# Substitutions in a minibinder against an anti-sigma factor antagonist

A serine at the start of a helix marks the binding site on the target, an anti-sigma factor antagonist. Beside it lies a largely nonpolar helical surface bordered by arginines and lysines. The binder is a helical protein of 63 residues. All structures and outcomes here are computed, and none has been tested by experiment.

Target sequence: MDLTLATRDADGKTIVAVGGEIDVYTAPKLRDKITELVAAGVYDLVIDMEAVEFLDSTGLGVLVGGLKKVRAHDGSLHLVCTQDRLLKIFRITGLAKVFVIHQSADDALAAT

Starting binder: SLQEELSEFAKFLYPVFKEKIKKGEIKELLENKDFMRSVKQAAKTNEHMKKVYDMLIEAKANQ

Structure prediction before any mutation:
Amino acid sequence: MDLTLATRDADGKTIVAVGGEIDVYTAPKLRDKITELVAAGVYDLVIDMEAVEFLDSTGLGVLVGGLKKVRAHDGSLHLVCTQDRLLKIFRITGLAKVFVIHQSADDALAAT
Amino acid sequence: SLQEELSEFAKFLYPVFKEKIKKGEIKELLENKDFMRSVKQAAKTNEHMKKVYDMLIEAKANQ
């Protein structure tokens, strides 16, 4: 289970930098981190996926679930992703229309 | 729970994939072996993902 999670606060948002593989075995760790942040009153998240090596349907489900959680608190969950292979997955699943996807953390922080 | 989140995701995917199949725009998705494998795996324990998977396999067989 090769997943790394690192968080930092910037400009009123929390950036969760995710590295490695997001699959059925590791997605619960990401889900638990998002749940922990929301429970602590953090409702504006940026999931930085630039170090993600693999993303499957379970990982996508966790991201959608995270978006739903923050939206219940009038918050936001934006993504940072430039990898064409991952962007293709978002496009073919229809999630490119659901998520706001930025090319950098700086862009995500400036957006809202 | 994770299973509830997967069920909600599957309910999102089903109409999206159904429309893509109707329009003949599903080939790129069916060719993504890693994604298809992950849906198959989720379908083993999640009834809503099973409905998604079965729809995709039927579409693949019709190509």
């Amino acid at each position: 289970m090769d997943l790394t999670l690192a968080t930092r606060d910037a400009d009123g948002k929390t950036i969760v930098a995710v590295g490695g593989e997001i699959d059925v075995y590791t997605a619960p760790k990401l889900r638990d981190k998002i749940t922990e942040l929301v429970a602590a009153g953090v409702y504006d998240l940026v999931i930085d996926m630039e170090a993600v090596e693999f993303l499957d349907s379970t990982g996508l489900g966790v991201l959608v679930g995270g978006l739903k959680k923050v939206r219940a608190h009038d918050g936001s969950l934006h993504l940072v992703c430039t990898q064409d292979r991952l962007l293709k997955i978002f496009r073919i699943t229809g999630l490119a229309k659901v998520f706001v996807i930025h090319q950098s953390a700086d862009d995500a922080l400036a957006a809202t | 729970s994770l299973q509830e989140e997967l069920s909600e995701f599957a309910k999102f995917l089903y109409p999206v994939f159904k429309e893509k199949i109707k329009k003949g725009e599903i080939k790129e998705l069916l060719e993504n072996k890693d994604f298809m494998r992950s849906v198959k795996q989720a379908a083993k324990t999640n009834e809503h993902m099973k409905k998604v998977y079965d729809m995709l396999i039927e579409a693949k067989a019709n190509q």

Each variant is compared with the parent, the best design up to that point. Substitutions are always in the binder and are carried forward only where stated.

(1) The first variant is p.Glu28Leu, and in the model it appears to impair binding. Glu28, in the binder's second helix, rests against target Lys88 and Ile92 and forms salt bridges with target Lys88 and Arg91. Leucine keeps no lasting contact, which suggests that this basic edge is better met by a carboxylate than by a hydrocarbon.

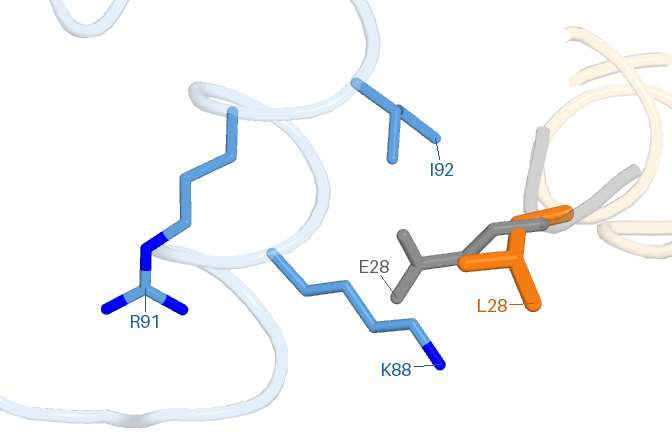
The p.Glu28Leu site, with the old side chain in gray, the new one in orange, and target Lys88, Arg91 and Ile92 in blue. In every panel, a dashed line is a polar contact in that particular model; the description keeps to bonds found in a majority of the models.

(2) With p.Phe9Trp/p.Glu28Gln/p.Asp34Leu, the binder is predicted to hold the target far less firmly. In the parent, Phe9 of the first helix lies against target Ser57, Leu60, Gly61, Val64 and Leu95, Glu28 makes its salt bridges, and Asp34 of the third helix meets target Phe54. The variant cannot be placed reliably on the target. An oversized indole and the loss of negative charge are both plausible causes, but their effects cannot be separated.

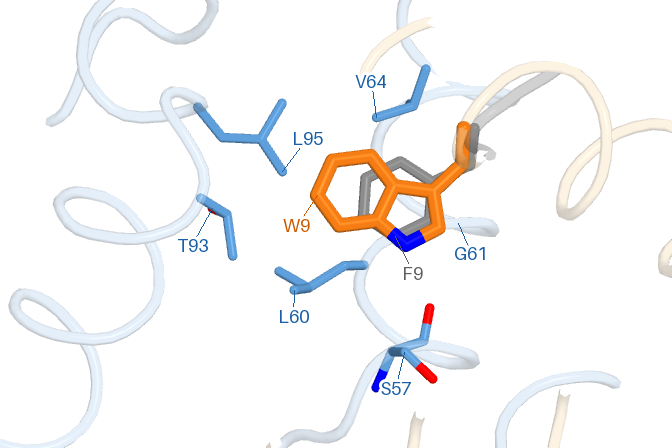
The p.Phe9Trp site with target Ser57, Leu60, Gly61, Val64 and Leu95.

(3) The substitution p.Lys23Asn has no appreciable effect on predicted binding. Neither side chain engages the target steadily from this position in the first helix, which probably explains the tolerance. Binder Leu2 gains a contact with target Pro28 without evident benefit.

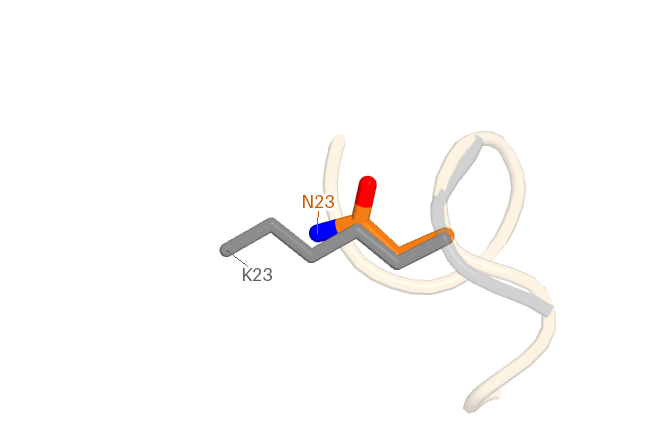
The p.Lys23Asn site, with no target residue near enough to draw.

(4) Relative to the parent, p.Ala42Lys is predicted to strongly disfavor complex formation. Ala42, in the third helix, only grazes target Ser57, and with lysine there the model finds no dependable binding arrangement. A long, charged side chain probably cannot be accommodated so close to the start of the target helix.

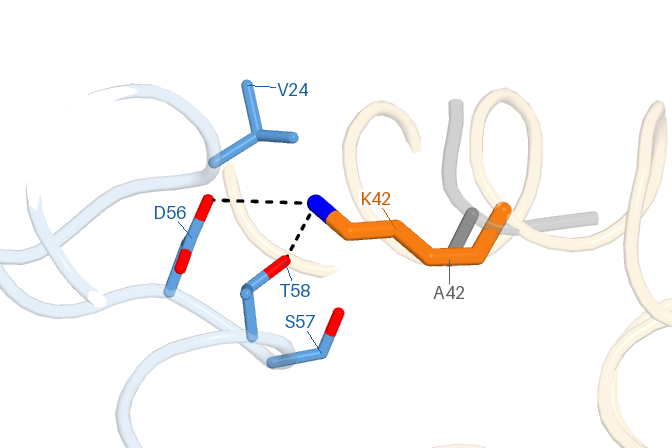
The p.Ala42Lys site with target Val24, Asp56, Ser57 and Thr58.

(5) As for p.Ile57Leu, the variant is expected to bind much as the parent does. Binder position 57 lies in the fourth helix and makes no persistent target contact with either isomer, so the interface has little reason to respond.

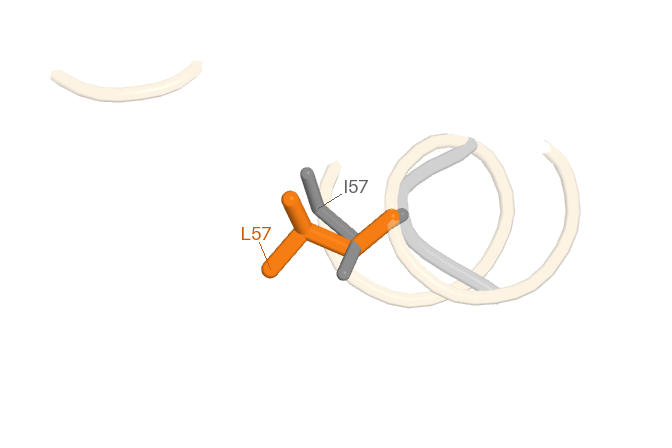
The binder's p.Ile57Leu site, with no target residue within drawing range.

(6) The substitution modeled here is p.Glu5Asp, and it appears to enhance binding. Glu5, in the first helix, lies against target Arg31 and Gly65 and pairs with the charges of target Arg31 and Lys69. The shorter aspartate keeps the charge but only brushes these residues and target Gly61 and Val62. The lighter contacts do not explain the gain. This variant becomes the parent.

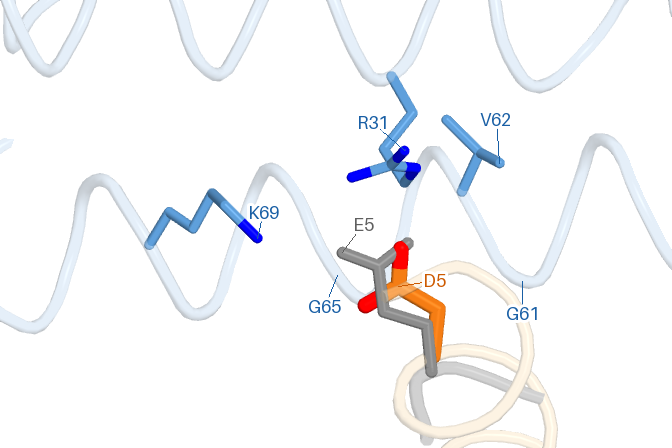
The p.Glu5Asp site with target Arg31, Gly61, Val62, Gly65 and Lys69.

(7) With p.Phe17Trp/p.Glu28Arg/p.Phe35Val, the binder's computed hold on the target is much weaker. Trp17, in the first helix, keeps the contact of Phe17 with target Thr93 and adds a hydrogen bond to its backbone. Arg28 gives up the salt bridges and puts a positive charge near target Arg91. In the third helix, Phe35 covers target Ser57, Leu60 and Thr93, whereas valine meets only target Ile89. Binder Asn32 also gains target Ile92, while binder Asp34 stops resting on target Phe54. Charge repulsion and lost nonpolar contact may both contribute, though neither is isolated.

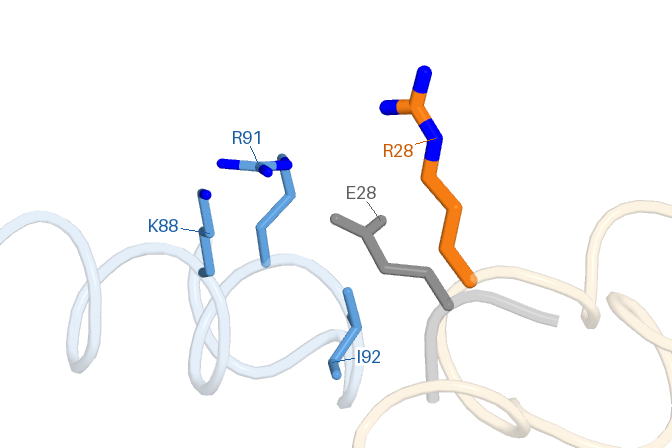
The p.Glu28Arg site with target Lys88, Arg91 and Ile92.

(8) The substitution p.Phe35Asp weakens predicted binding. The ring's contacts with target Ser57, Leu60 and Thr93 give way to a glancing touch on target Ile89. Aspartate is probably too short to fill the space and too costly to strip of water on this partly nonpolar surface.

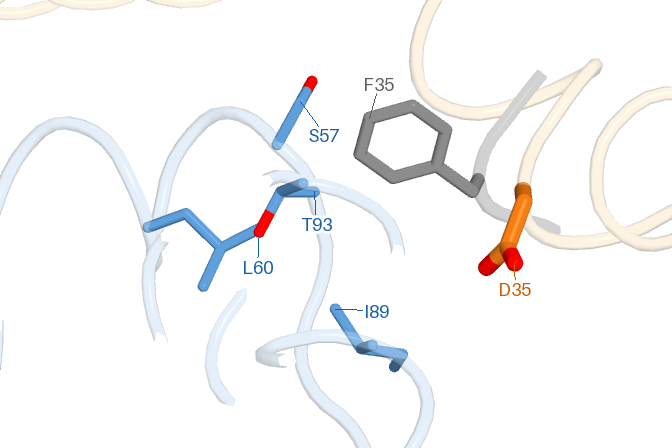
The p.Phe35Asp site with target Ser57, Leu60, Ile89 and Thr93.

(9) Relative to the parent, p.Asp5Glu/p.Asp34Glu/p.Asn62Lys seems to disfavor the modeled complex. The restored Glu5 again meets target Arg31 and Gly65 and forms a salt bridge with target Lys69. Glu34, like the parent's Asp34, contacts target Phe54 and pairs with target Arg85, and binder position 62 stays off the interface. Binder Phe12 loses its contact with target Gly94. The result agrees with the preference for aspartate in variant 6, although the other substitutions may contribute.

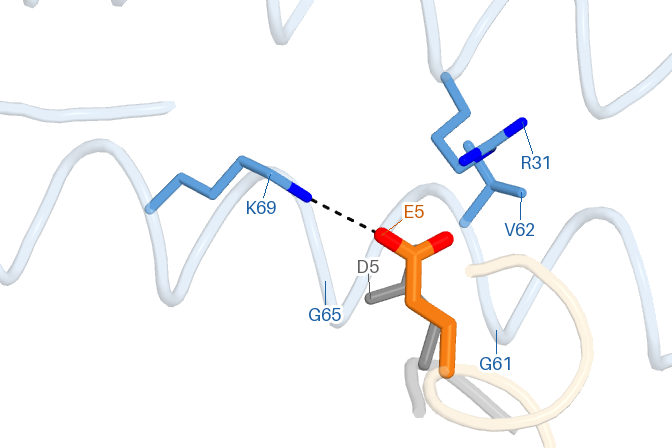
The p.Asp5Glu site with target Arg31, Gly61, Val62, Gly65 and Lys69.

(10) In the case of p.Lys20Phe, predicted binding is about that of the parent. Lys20, in the first helix, skims target Arg91 and Ile92, whereas phenylalanine settles against target Gly94. The position seems too peripheral for an added ring to matter.

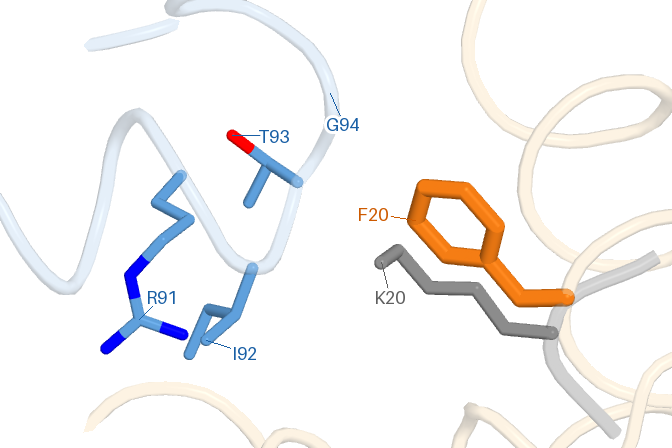
The p.Lys20Phe site with target Arg91, Ile92, Thr93 and Gly94.

(11) The combination modeled here is p.Phe12Leu/p.Asp34Met/p.Met49Asn, and it appears to impair binding severely. Phe12, in the first helix, spans target Gly94, Leu95 and Val98, while leucine meets target Val64 and Val98. Met34 stays on target Phe54 but cannot form the salt bridge with target Arg85. In the fourth helix, Asn49 loses the faint contact of methionine with target Ser57. Elsewhere, binder Asp5, Glu8 and Leu13 gain target Val62, Lys68 and Leu95, respectively, and binder Phe9 loses target Val64. Removing the ring at position 12 may be costly, but no single substitution can be blamed.

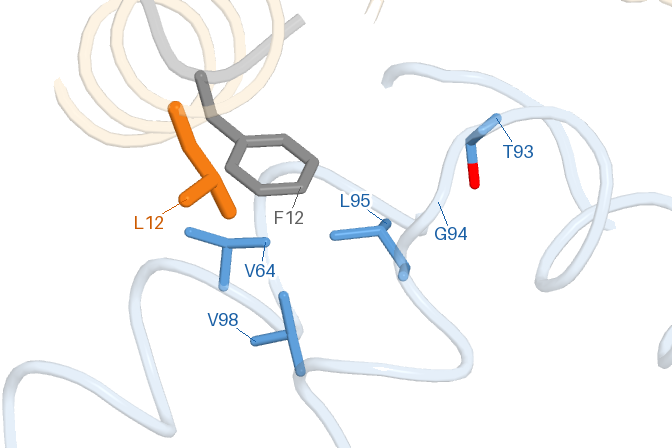
The p.Phe12Leu site with target Val64, Gly94, Leu95 and Val98.

(12) With p.Leu2Asp, the binder is predicted to hold the target about as firmly as before. Leu2, near the start of the first helix, rests on target Thr58, whereas aspartate meets target Pro28 and forms a salt bridge with target Arg31. Binder Asp5 and Leu6 gain target Gly61 and Ser57, respectively, but binder Phe9 loses target Val64, and the backbone of binder Ser38 loses its hydrogen bond to target Ser57. The gains and losses may roughly cancel.

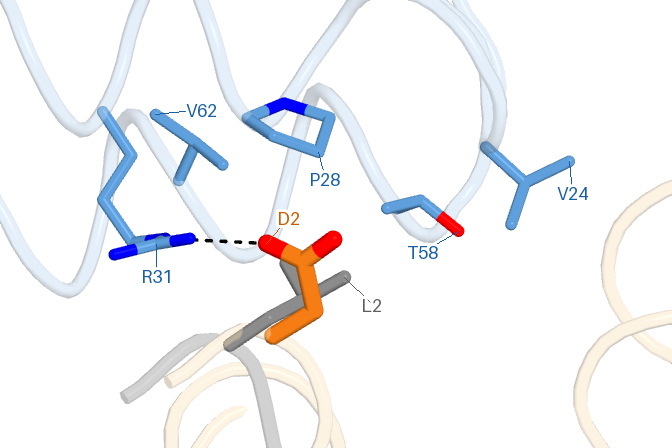
The p.Leu2Asp site with target Pro28, Arg31, Thr58 and Val62.

(13) The substitution p.Leu2Tyr greatly weakens computed binding. The side chain leaves target Thr58 for target Pro28, Arg31 and Val62. Binder Phe12 loses target Gly94, and the backbone bond from binder Ser38 to target Ser57 disappears. Since variant 12 tolerates both leaving Thr58 and losing that bond, a likelier cause is that the bulky ring disturbs the seating of the first helix.

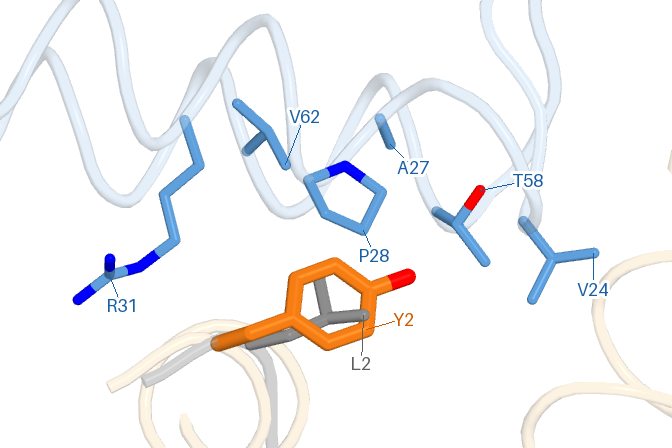
The p.Leu2Tyr site with target Pro28, Arg31, Thr58 and Val62.

(14) Relative to the parent, p.Asp34Phe seems to leave predicted complex formation unaffected. Phenylalanine forfeits the salt bridge with target Arg85 and makes only marginal contact with target Phe54. Binder Asp5 and Asn32 gain target Gly61 and Ile92, respectively, while binder Ser38 loses its backbone bond to target Ser57. The salt bridge thus appears dispensable, or at least easily offset.

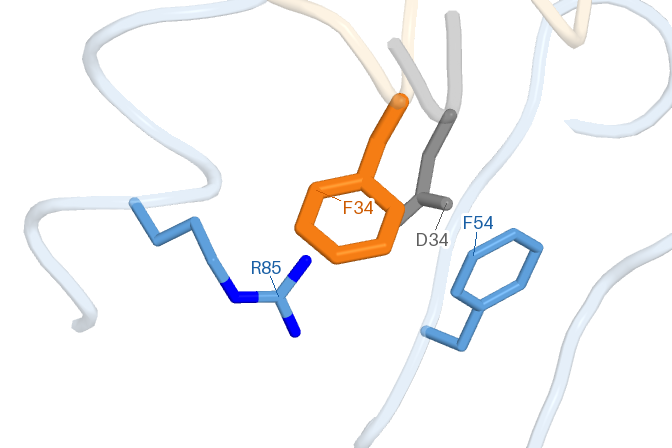
The p.Asp34Phe site with target Phe54 and Arg85.

(15) As for p.Ala42Asn, the variant is expected to bind more tightly. Where alanine scarcely reaches target Ser57, asparagine forms hydrogen bonds with both target Ser57 and Thr58, although the backbone bond from binder Ser38 is lost. Taken with variant 4, this suggests room for a compact polar amide but not for a long, charged chain. This variant, carrying Asp5 and Asn42, becomes the parent.

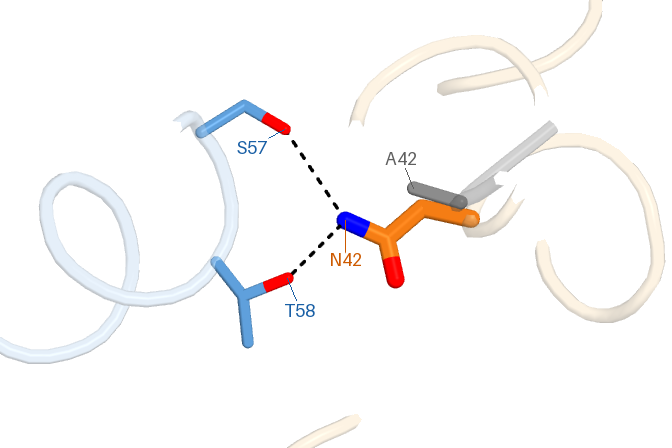
The p.Ala42Asn site with target Ser57 and Thr58.

(16) The change modeled in this case is p.Phe12Tyr, and it appears to leave binding essentially unaffected. The ring stays on target Leu95 and Val98, and tyrosine forms hydrogen bonds with the backbone of target Thr93 and Gly94. Binder Leu13, however, loses target Thr93. The new bonds may merely repay that loss and the cost of removing water from the hydroxyl.

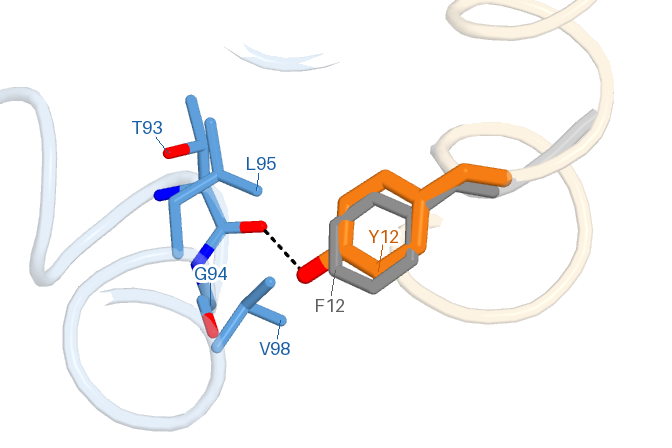
The p.Phe12Tyr site with target Thr93, Gly94, Leu95 and Val98.

(17) With p.Lys20Arg, the binder's predicted hold on the target is about the same. Arginine keeps the lysine's contact with target Ile92 and adds hydrogen bonds to the backbone of target Arg91 and Ile92. At the rim of the interface, such bonds probably offer little advantage over bonds to water.

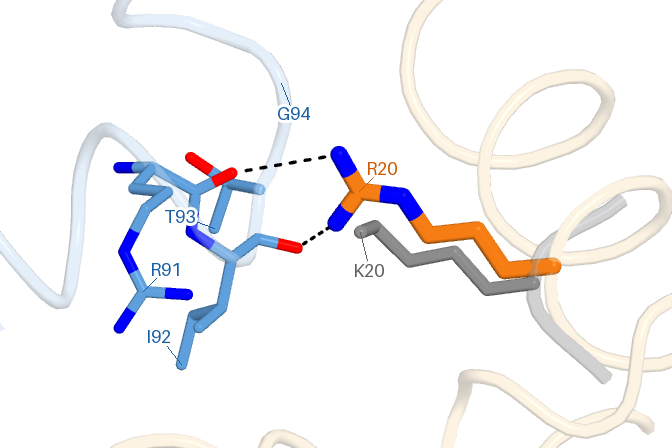
The p.Lys20Arg site with target Arg91, Ile92, Thr93 and Gly94.

(18) Relative to the parent, p.Phe9Leu/p.Leu29Val/p.Asn32His seems to favor the modeled complex. Leu9 keeps target Ser57, Leu60 and Gly61 but no longer reaches target Val64 or Leu95. Val29, in the second helix, preserves the contact with target Ile92. In the following loop, Asn32 only brushes target Ile89, whereas histidine lies against both target Ile89 and Ile92. Binder Asp5 and Glu8 gain contact with target Val62 and Lys68, respectively, and binder Glu28 parts from target Lys88, losing that salt bridge. Better coverage of the isoleucines or closer seating of the first helix could explain the gain, but the contributions are not separated. All three substitutions are kept.

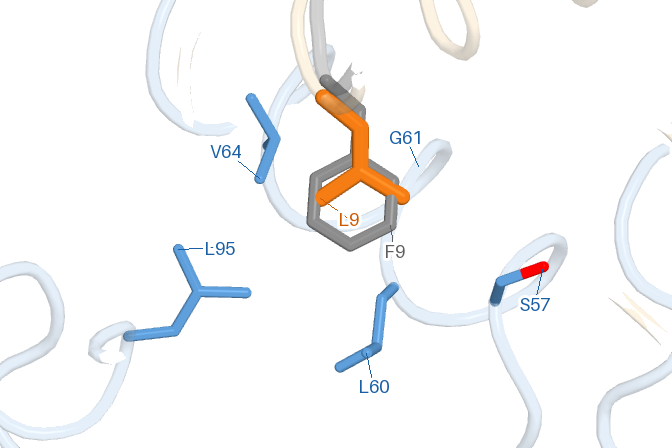
The p.Phe9Leu site with target Ser57, Leu60, Gly61, Val64 and Leu95.

The best design overall is variant 18, which differs from the start by p.Glu5Asp/p.Phe9Leu/p.Leu29Val/p.Asn32His/p.Ala42Asn. Its interface is modeled with confidence, and its predicted binding is far better than that of the starting binder.

Final binder: SLQEDLSELAKFLYPVFKEKIKKGEIKEVLEHKDFMRSVKQNAKTNEHMKKVYDMLIEAKANQ

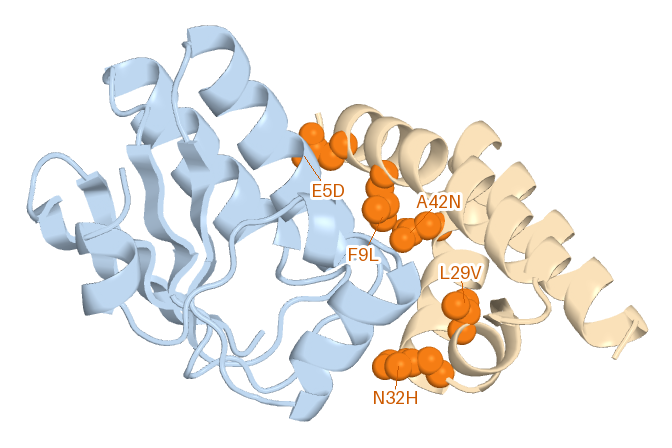
The final complex, with the target in pale blue, the binder in pale orange, and side chains that differ from the start as orange spheres.

The predictions favor a binder that meets target Ser57 and Thr58 with compact hydrogen-bonding groups. Binder Ser38 and the backbone of Val39 bond to the serine, and Asn42 bonds to both residues. Next to this polar center they favor nonpolar cover: binder Leu9 and Phe35 around target Leu60, an aromatic ring at position 12 over target Leu95 and Val98, and binder Leu13 and Phe17 on target Thr93. Binder Val29 and His32 cover target Ile92, although they and Leu9 are supported only as a set. Toward the basic edges, the preferred design carries acids, with the shorter aspartate at position 5, Glu8 facing target Lys68 and Glu28 facing target Arg91.

Binder positions 20, 23, 34 and 57 tolerate the single substitutions tried, and extra contacts at the rim bring no assured gain. The predictions argue against lysine at position 42, tyrosine at position 2, aspartate in place of Phe35, and removal of the negative charge at position 28.